# Redesigning a minibinder against an Asgard adenylyltransferase/cytidyltransferase

The target is an adenylyltransferase/cytidyltransferase family protein from the Asgard group.

Target sequence: MEDLTTRNKEPTHSKKKTFFVSTPPPKKTTKKRILVFGTFDIIHPAHLRFLYEAHKSIEKTPHELVVVLSRDSSIQRIKGHSPVFNEEQRLKVMSCLRLVDYARLGNEGKDYFQVILEVKPDVIVLGYDQLAEPQPLLDFINKHNLSIRLLRLPKYESGDLTSSSEVREKVLEIINNSSKRGHTLPKQEK

Starting binder sequence: SEFSDILTPEGKEVFMEYYIKALEYLKKNGGSESDFEELLRIARFFLNDEEVFQEFLKRVKERLSQ

The two are predicted to dock like this:
Amino acid sequence: MEDLTTRNKEPTHSKKKTFFVSTPPPKKTTKKRILVFGTFDIIHPAHLRFLYEAHKSIEKTPHELVVVLSRDSSIQRIKGHSPVFNEEQRLKVMSCLRLVDYARLGNEGKDYFQVILEVKPDVIVLGYDQLAEPQPLLDFINKHNLSIRLLRLPKYESGDLTSSSEVREKVLEIINNSSKRGHTLPKQEK
Amino acid sequence: SEFSDILTPEGKEVFMEYYIKALEYLKKNGGSESDFEELLRIARFFLNDEEVFQEFLKRVKERLSQ
Repeated sequence: MEDLTTRNKEPTHSKKKTFFVSTPPPKKTTKKRILVFGTFDIIHPAHLRFLYEAHKSIEKTPHELVVVLSRDSSIQRIKGHSPVFNEEQRLKVMSCLRLVDYARLGNEGKDYFQVILEVKPDVIVLGYDQLAEPQPLLDFINKHNLSIRLLRLPKYESGDLTSSSEVREKVLEIINNSSKRGHTLPKQEK
Repeated sequence: SEFSDILTPEGKEVFMEYYIKALEYLKKNGGSESDFEELLRIARFFLNDEEVFQEFLKRVKERLSQ
């Protein structure tokens, strides 16, 4: 178990265990807590639908939704490239959604489940493509004698992103202005 | 739609700045017309107030015209 004292250490790309003191969400109250994981790099309507449906998993009970964001180092290791937004930016954007009661970064390193002990959720909600083999998480829950319900939601489409002539026109303006400045046309590369 | 109150007021500013950065990223990395259209449609969805969306577009044009 990690030392619970904090020394104002800032998370870095180095592997460190996160203490339960300064990075966890507020103390758990009588509310039920839903935990979701994700990268949430460029947020789109399917992410919003997912968060909405996670709320509905225990809608009749007072609850809060906590998002745990993938670390940049984990994304780099798994995908071989950086996200468009770094972890602090992704955290800030997720904290701005009305559907998100609290957002935090995951722990450094490969101990992806240890954050569950810090968040203390009543329900973990997985996306359709998250954790294809859930048994390691179920084993973690059992090993630690946790009372957690594990749910998987279906794939959601991006919602109704109807095209707009206004949007299409603005795209063309942006691309044409880029040509003037970068000597690049939309269909040509210099 | 049922997602009429997506962002906090402070969140609208954060969203605009970060999605402008995403559009800059696409420009730097040779993004296609359809990539730009997709990001702008997403921004239209999240910035569903007309005045806010027009301010976003103004900032996009200013930032990307260099």

Every structure here is predicted, and every outcome is computed from those structures rather than measured.

## Round 1: E2N, R41M, F46L and L64V

With E2N, R41M, F46L and L64V, the design ranks about the same as the start. The binder's F46 rests against target I43 and H44, whereas leucine only grazes target L48. M41 and V64 give up target L161 and I174, respectively, and position 2 stays peripheral. The binder shifts and brings its F15 onto target V93 and C96, which may offset the losses. The starting design remains the template, the best design so far, on which the next round builds.

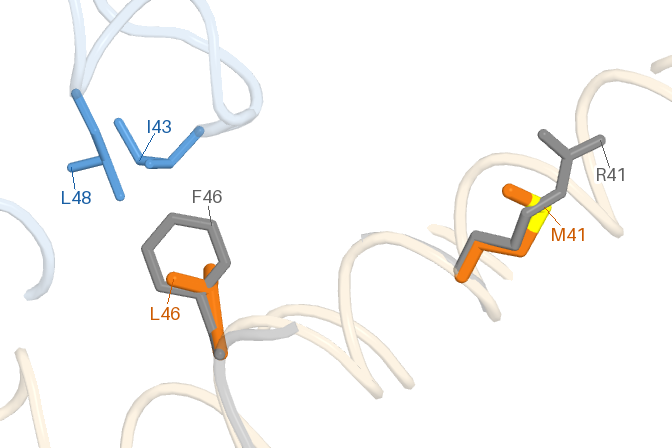
F46L and R41M near target I43 and L48, with the old binder laid onto the new pose, old side chains in gray, new ones in orange and target residues in blue. Throughout, dashed lines are the polar contacts of just the one model drawn; the discussion ignores those that don't recur across predictions.

## Round 2: T8K

The single substitution T8K sends computed binding up. Threonine, in the binder's opening loop, offers only a backbone hydrogen bond with target C96. Lysine keeps it, lies along target C96, L97 and R98, and hydrogen bonds to the backbone of target S95 and V100 as the pose adjusts. The longer side chain probably helps by covering surface that threonine cannot reach. T8K joins the template.

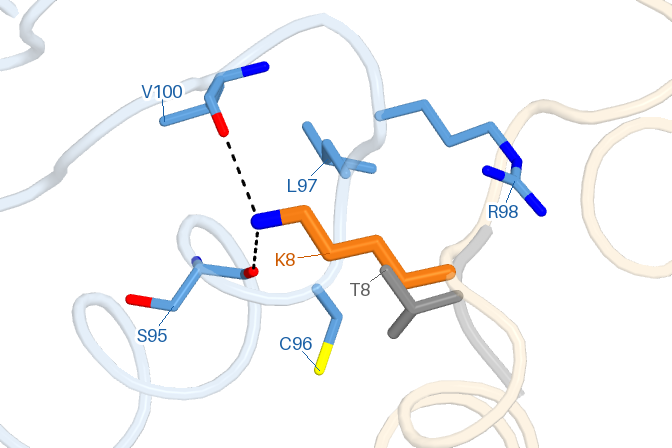
T8K beside target S95, C96, L97, R98 and V100, with the old binder laid onto the new pose.

## Round 3: G11R and Y25F

Pairing G11R with Y25F ranks far worse, so neither is kept. In helix 1, arginine presses on target C96, which glycine only brushes, while F25 loses the tyrosine's contacts with target V84 and I175. The binder moves, parting its V14 from target V93 and breaking its L7 backbone hydrogen bond to target R98. Crowding at position 11 is a plausible cause, though Y25F may contribute.

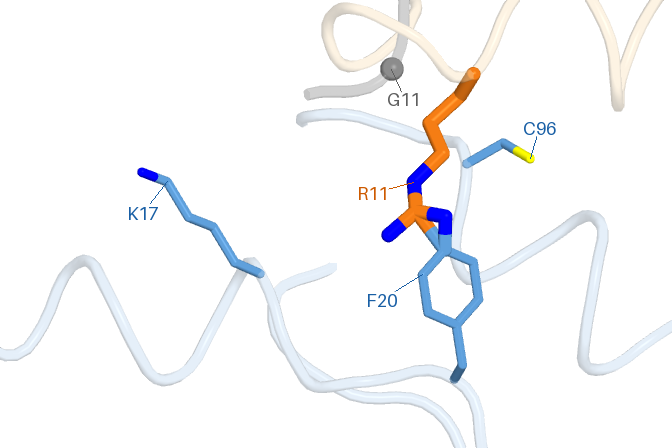
G11R with target K17, F20 and C96.

## Round 4: Y25R and N29D

Y25R and N29D leave computed binding essentially unchanged. R25 loses target I175 but still lies against target V84 and adds a hydrogen bond to its backbone. D29 lets go of target S178, while a shift seats the binder's F15 on target V93, C96 and L97. Gains and losses appear to cancel, and the template stands.

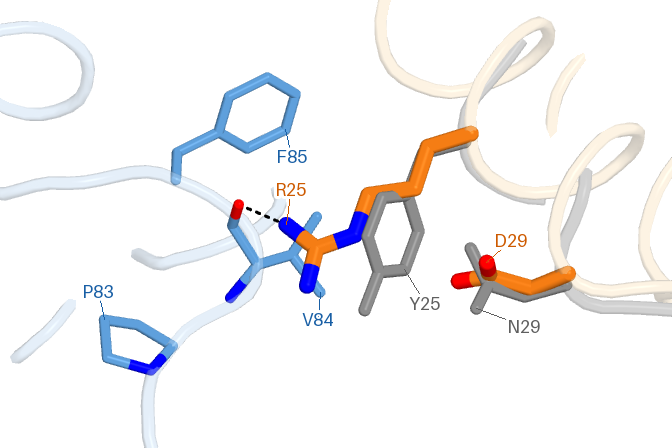
Y25R and N29D with target P83, V84 and F85, the old binder overlaid on the new pose.

## Round 5: K8E and L26V

The variant carrying K8E and L26V ranks level with the template and is not adopted. E8 loses the hydrogen bonds to target S95 and V100, but still covers target C96 and R98 and forms a salt bridge with the latter. Binder position 26 touches target I174 either way. Tolerance of a charge reversal suggests that reach matters more than positive charge at position 8.

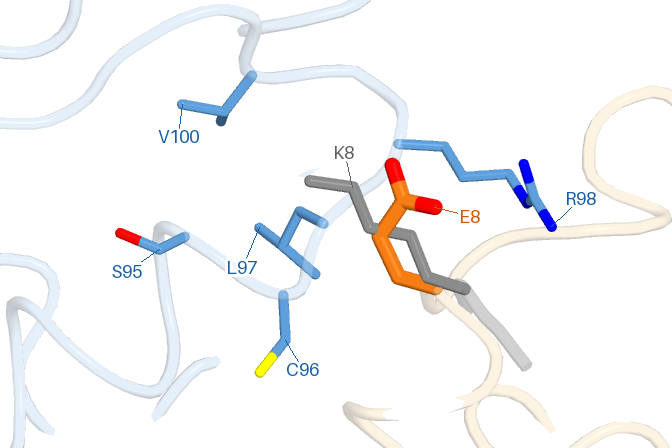
K8E beside target S95, C96, L97, R98 and V100.

## Round 6: F3W and E38Y

F3W with E38Y is expected to make a weaker binder. W3 keeps target Y52 and trades target L161 for L48. In helix 2, Y38 extends beyond the glutamate's contact with target V167 to L161 and K170. However, the pose changes, and binder V14, Y19 and K21 lose their packing against target V93, I42 and F85, respectively. Accommodating the larger rings may come at helix 1's expense. Both substitutions are dropped.

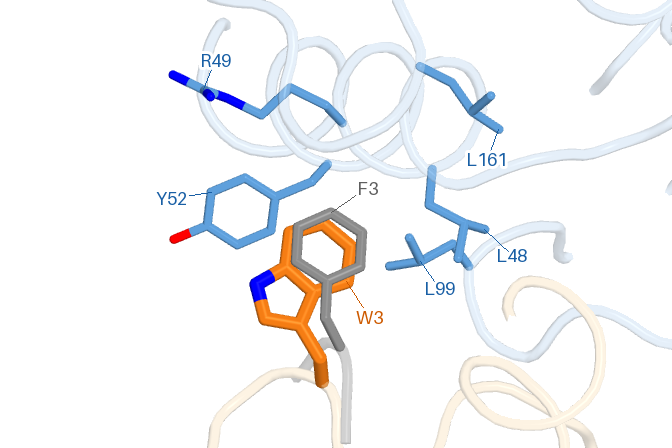
F3W among target L48, R49, Y52, L99 and L161.

## Round 7: L7N and V14E

Computed binding falls sharply with L7N and V14E, and the template is retained. The variant cannot be placed reliably on the target, so only the old contacts offer clues. Binder L7 hydrogen bonds to target R98 through its backbone, which asparagine could also do. V14 nestles against target K92, V93 and C96, where burying a carboxylate would probably be costly. That makes V14E the likelier cause, although it is not tested alone.

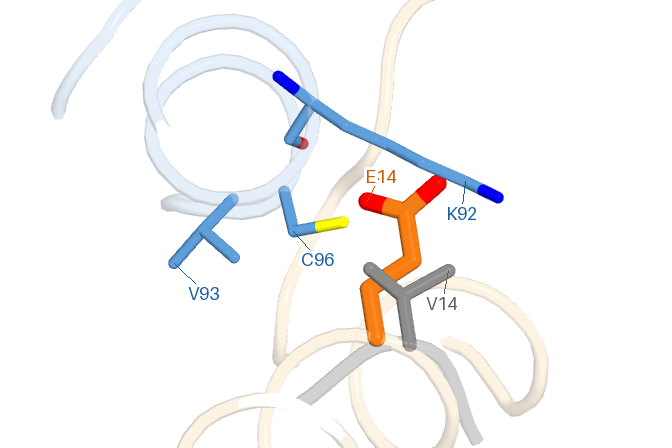
V14E near target K92, V93 and C96, with the variant laid onto the earlier design's pose.

## Round 8: Y18H and N29H

With Y18H and N29H, the design ranks better. H18 preserves the tyrosine's packing against target F85 and V93, but gives up contact with target I43 and hydrogen bonds to the D41 and I43 backbone. H29 only skims target I174 and S178, where asparagine had a backbone hydrogen bond to S178. The pose shifts, and these thinner contacts do not explain the gain. Both histidines enter the template.

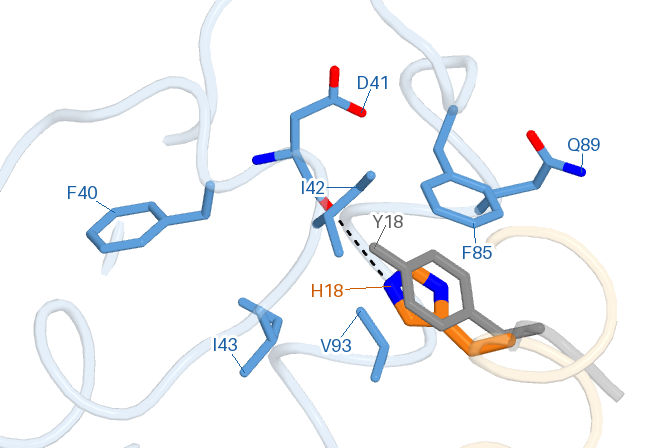
Y18H surrounded by target D41, I42, I43, F85, Q89 and V93.

## Round 9: L7V, K21Q, A22V and Y25L

Together, L7V, K21Q, A22V and Y25L are expected to give a stronger binder. Where alanine reaches only target F85, V22 also meets target I42 and V171, apparently filling a hydrophobic gap. Q21 stays on target F85 and adds a hydrogen bond to target Q89. In the adjusted pose, L25 keeps target I175 but loses V84, and V7 lacks the old backbone hydrogen bond to target R98. Positions 21 and 22 offer a plausible explanation, but the credit belongs to the set, and all four are carried forward.

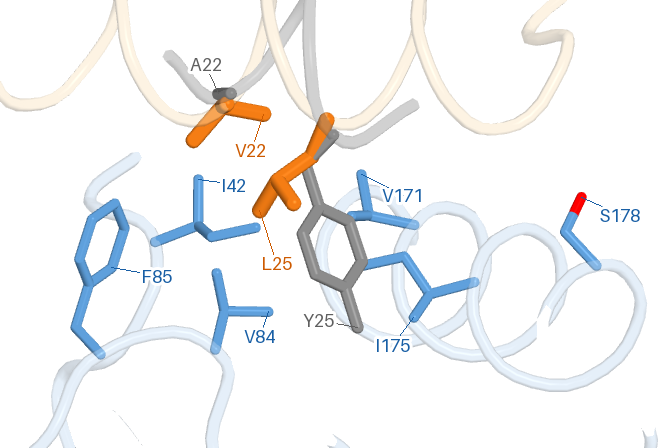
A22V and Y25L with target I42, V84, F85, V171, I175 and S178.

## Round 10: F15D and F46Y

The combination of F15D and F46Y ranks far worse and is discarded. No dependable pose emerges. In the template, F15 lies on target I43, V93, C96 and L97, and F46 on target I43, H44, P45, L48 and L97. Putting a charge and a hydroxyl into this largely nonpolar patch likely strips them of water without supplying new partners.

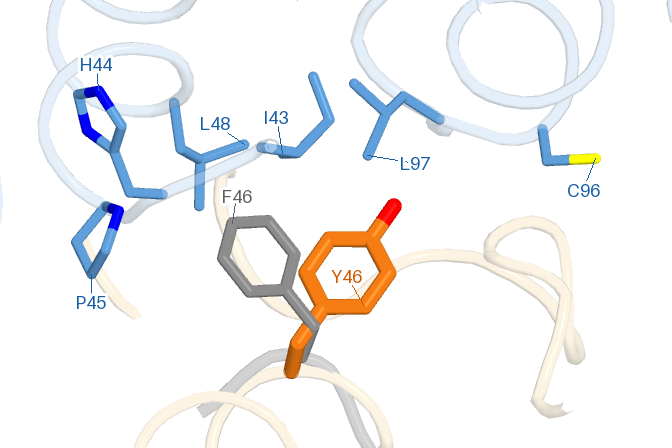
F46Y near target I43, H44, P45, L48 and L97, with the variant laid onto the earlier design's pose.

## Round 11: F15I

F15I alone makes little difference to computed binding. Isoleucine retains target C96 but loses the ring's contacts with target I43, V93 and L97. Position 15 therefore seems not to need an aromatic ring, provided the replacement is hydrophobic. The template keeps F15.

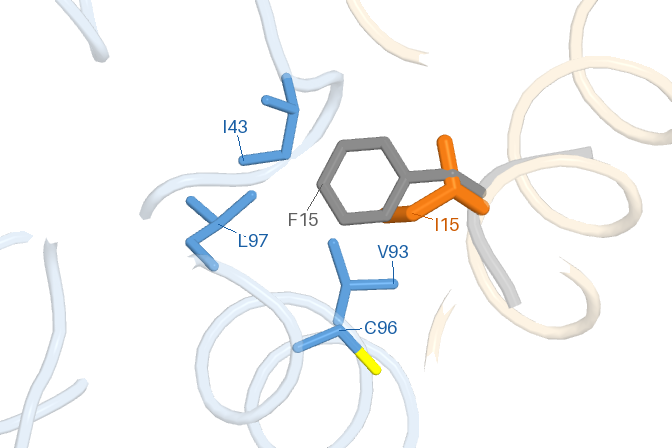
F15I with target I43, V93, C96 and L97.

## Round 12: G11V, V14L, H18D and H29Y

A much weaker binder is expected from G11V, V14L, H18D and H29Y, and none is kept. The variant's placement is too uncertain to read contacts from. In the template, G11 and V14 sit close to target C96, H18 is now tucked among target I42, I43, F85 and V93, and H29 rests on target I174, I175 and S178. Extra bulk near C96 or a buried charge at binder position 18 could each unseat helix 1.

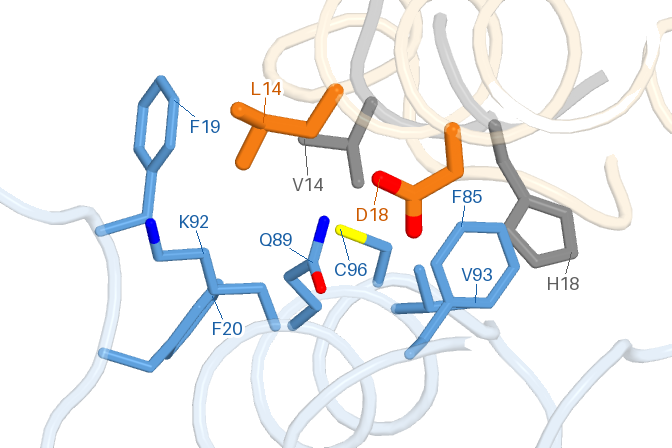
H18D and V14L with target F85, Q89, K92, V93 and C96.

## Round 13: D5E, K8M, D35Q and E38L

The ranking holds steady with D5E, K8M, D35Q and E38L, so the template does too. E5 swaps packing and a backbone hydrogen bond with target R98 for a salt bridge. Q35 loses a salt bridge to target K170 but lies against it and I174, while L38 keeps target V167. M8 loses the hydrogen bond to target S95 yet still covers C96 and R98, again suggesting that length is what counts there.

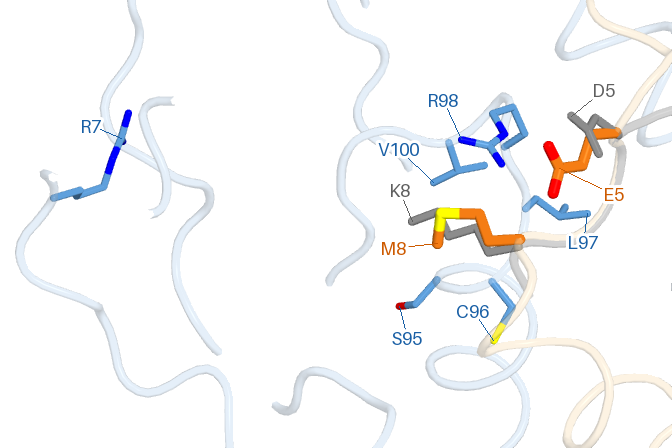
K8M and D5E near target R7, S95, C96, L97, R98 and V100.

## Round 14: D5K, H18Q, V22L and F46L

D5K, H18Q, V22L and F46L drive computed binding far down. K5 nearly disengages from target R98, perhaps through charge repulsion. Q18 hydrogen bonds to the target backbone at D41 and I43 but loses the histidine's packing on target I42 and I43. L22 has the same partners as valine, and L46 loses target P45 and L97. F46L was tolerated in round 1, so the damage may come from the other substitutions or from accumulated losses. The template is unchanged.

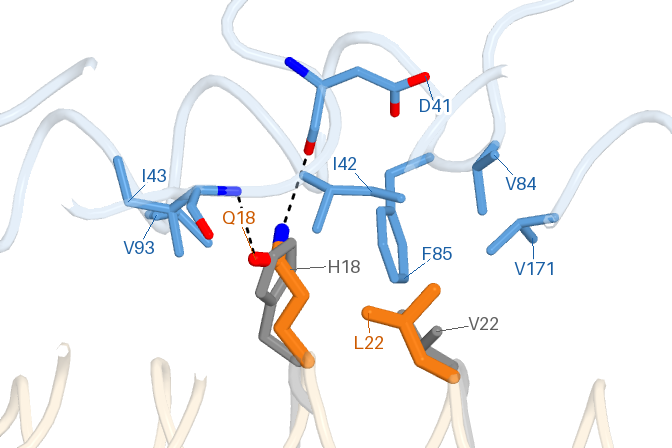
H18Q and V22L among target D41, I42, I43, F85, V93 and V171.

## Round 15: V7K, L25E, R41E and I42R

With V7K, L25E, R41E and I42R, the design ranks far below the template and is set aside. The binder's I42 fits between target H44, P45, S164 and V167, and arginine holds only H44 and P45. E25 loses target I175, and E41 loses faint contact with target D160 and S163. K7 regains a backbone hydrogen bond to target R98 in the shifted pose. Placing charges at two hydrophobic contact positions probably outweighs that gain.

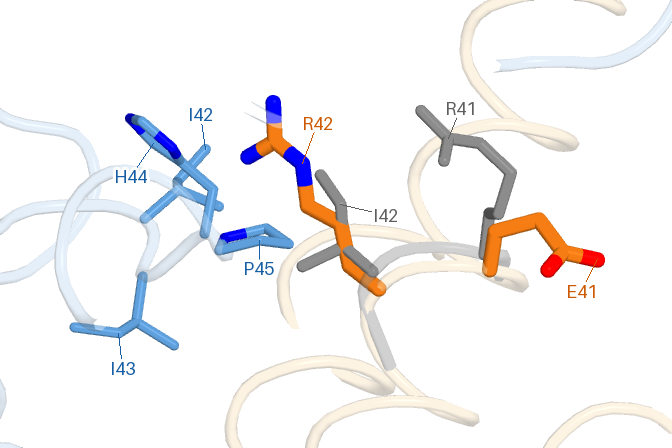
Binder substitutions I42R and R41E beside target I42, I43, H44 and P45, with the old binder laid onto the new pose.

## Round 16: F3L, K8E, F15E and Q21S

Computed binding goes down with F3L, K8E, F15E and Q21S. L3 loses target L48, E15 only brushes target V93 and L97, and S21 keeps target F85 without the hydrogen bond to Q89. E8, tolerated in round 5, forms salt bridges with target K17 and R98, but these apparently cannot make up for the losses. None of the four is adopted.

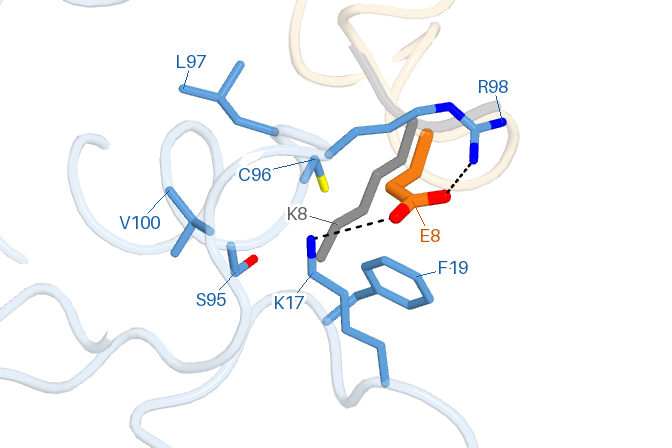
K8E with target K17, F19, C96 and R98.

## Round 17: Y19Q and G31S

Y19Q plus G31S ranks worse, leaving the template in place. Y19 hydrogen bonds to the backbone of target I43, which the shorter glutamine scarcely reaches. S31, in a binder loop, loses the glycine's slight contact with target I174. The binder's F15 also comes away from target C96 and L97, so the tyrosine may help seat helix 1, though an effect of G31S cannot be excluded.

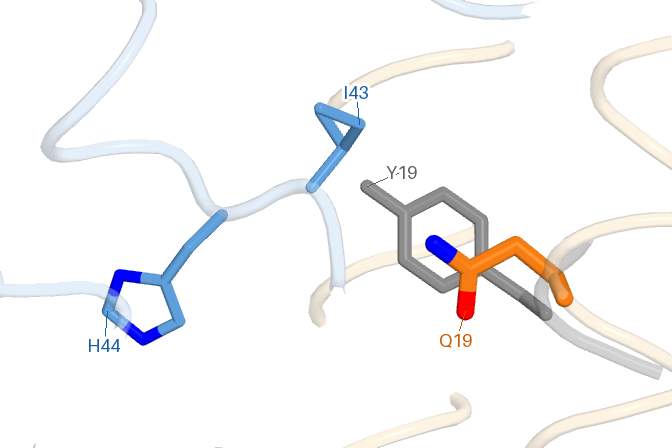
Y19Q beside target I43 and H44.

## The resulting design

The best design comes from round 9 and carries L7V, T8K, Y18H, K21Q, A22V, Y25L and N29H. It ranks far better than the start, and its interface is predicted with confidence.

Final binder sequence: SEFSDIVKPEGKEVFMEHYIQVLELLKKHGGSESDFEELLRIARFFLNDEEVFQEFLKRVKERLSQ

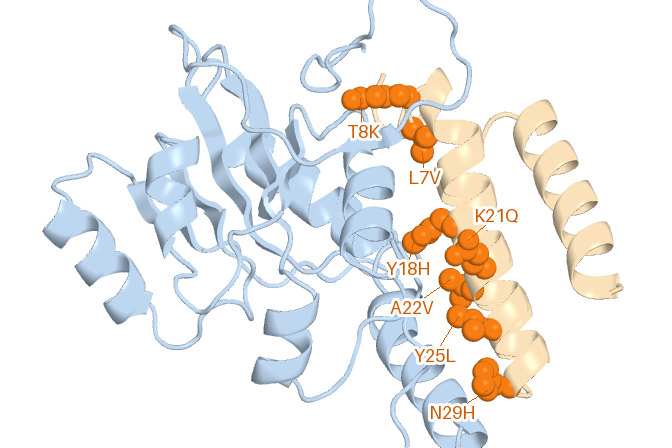
The whole final complex, with the target in pale blue, the binder in pale orange and side chains that differ from the start as orange spheres.

## What this target wants from a binder

The predictions favor a binder that covers the hydrophobic surface around target I42, I43, L48, F85, V93, C96 and L97. Most substitutions were tried in groups, so preferences at single positions are largely inferred.

In the binder's opening loop, D5, I6 and K8 use their backbones to hydrogen bond with target R98 and C96. Position 8 favors a long side chain: lysine beats threonine, and glutamate and methionine appear to serve about as well. Phenylalanine is the best-supported choice at position 3.

On helix 1, the favored pattern is glycine at 11, valine at 14 and 22, phenylalanine or isoleucine at 15, and histidine at 18. Binder H18 and Y19 hydrogen bond to the backbone of target I43, and Q21 bonds to target Q89. Binder L25 and H29 cover the region around target I175. On helix 2, binder I42, F45 and F46 supply hydrophobic packing around target P45, while positions 35 and 38 seem able to do without their charges.

The predictions argue against bulk at binder position 11, against charges at 14, 15, 18 and 42, and against giving up central packing for extra contacts at the edge.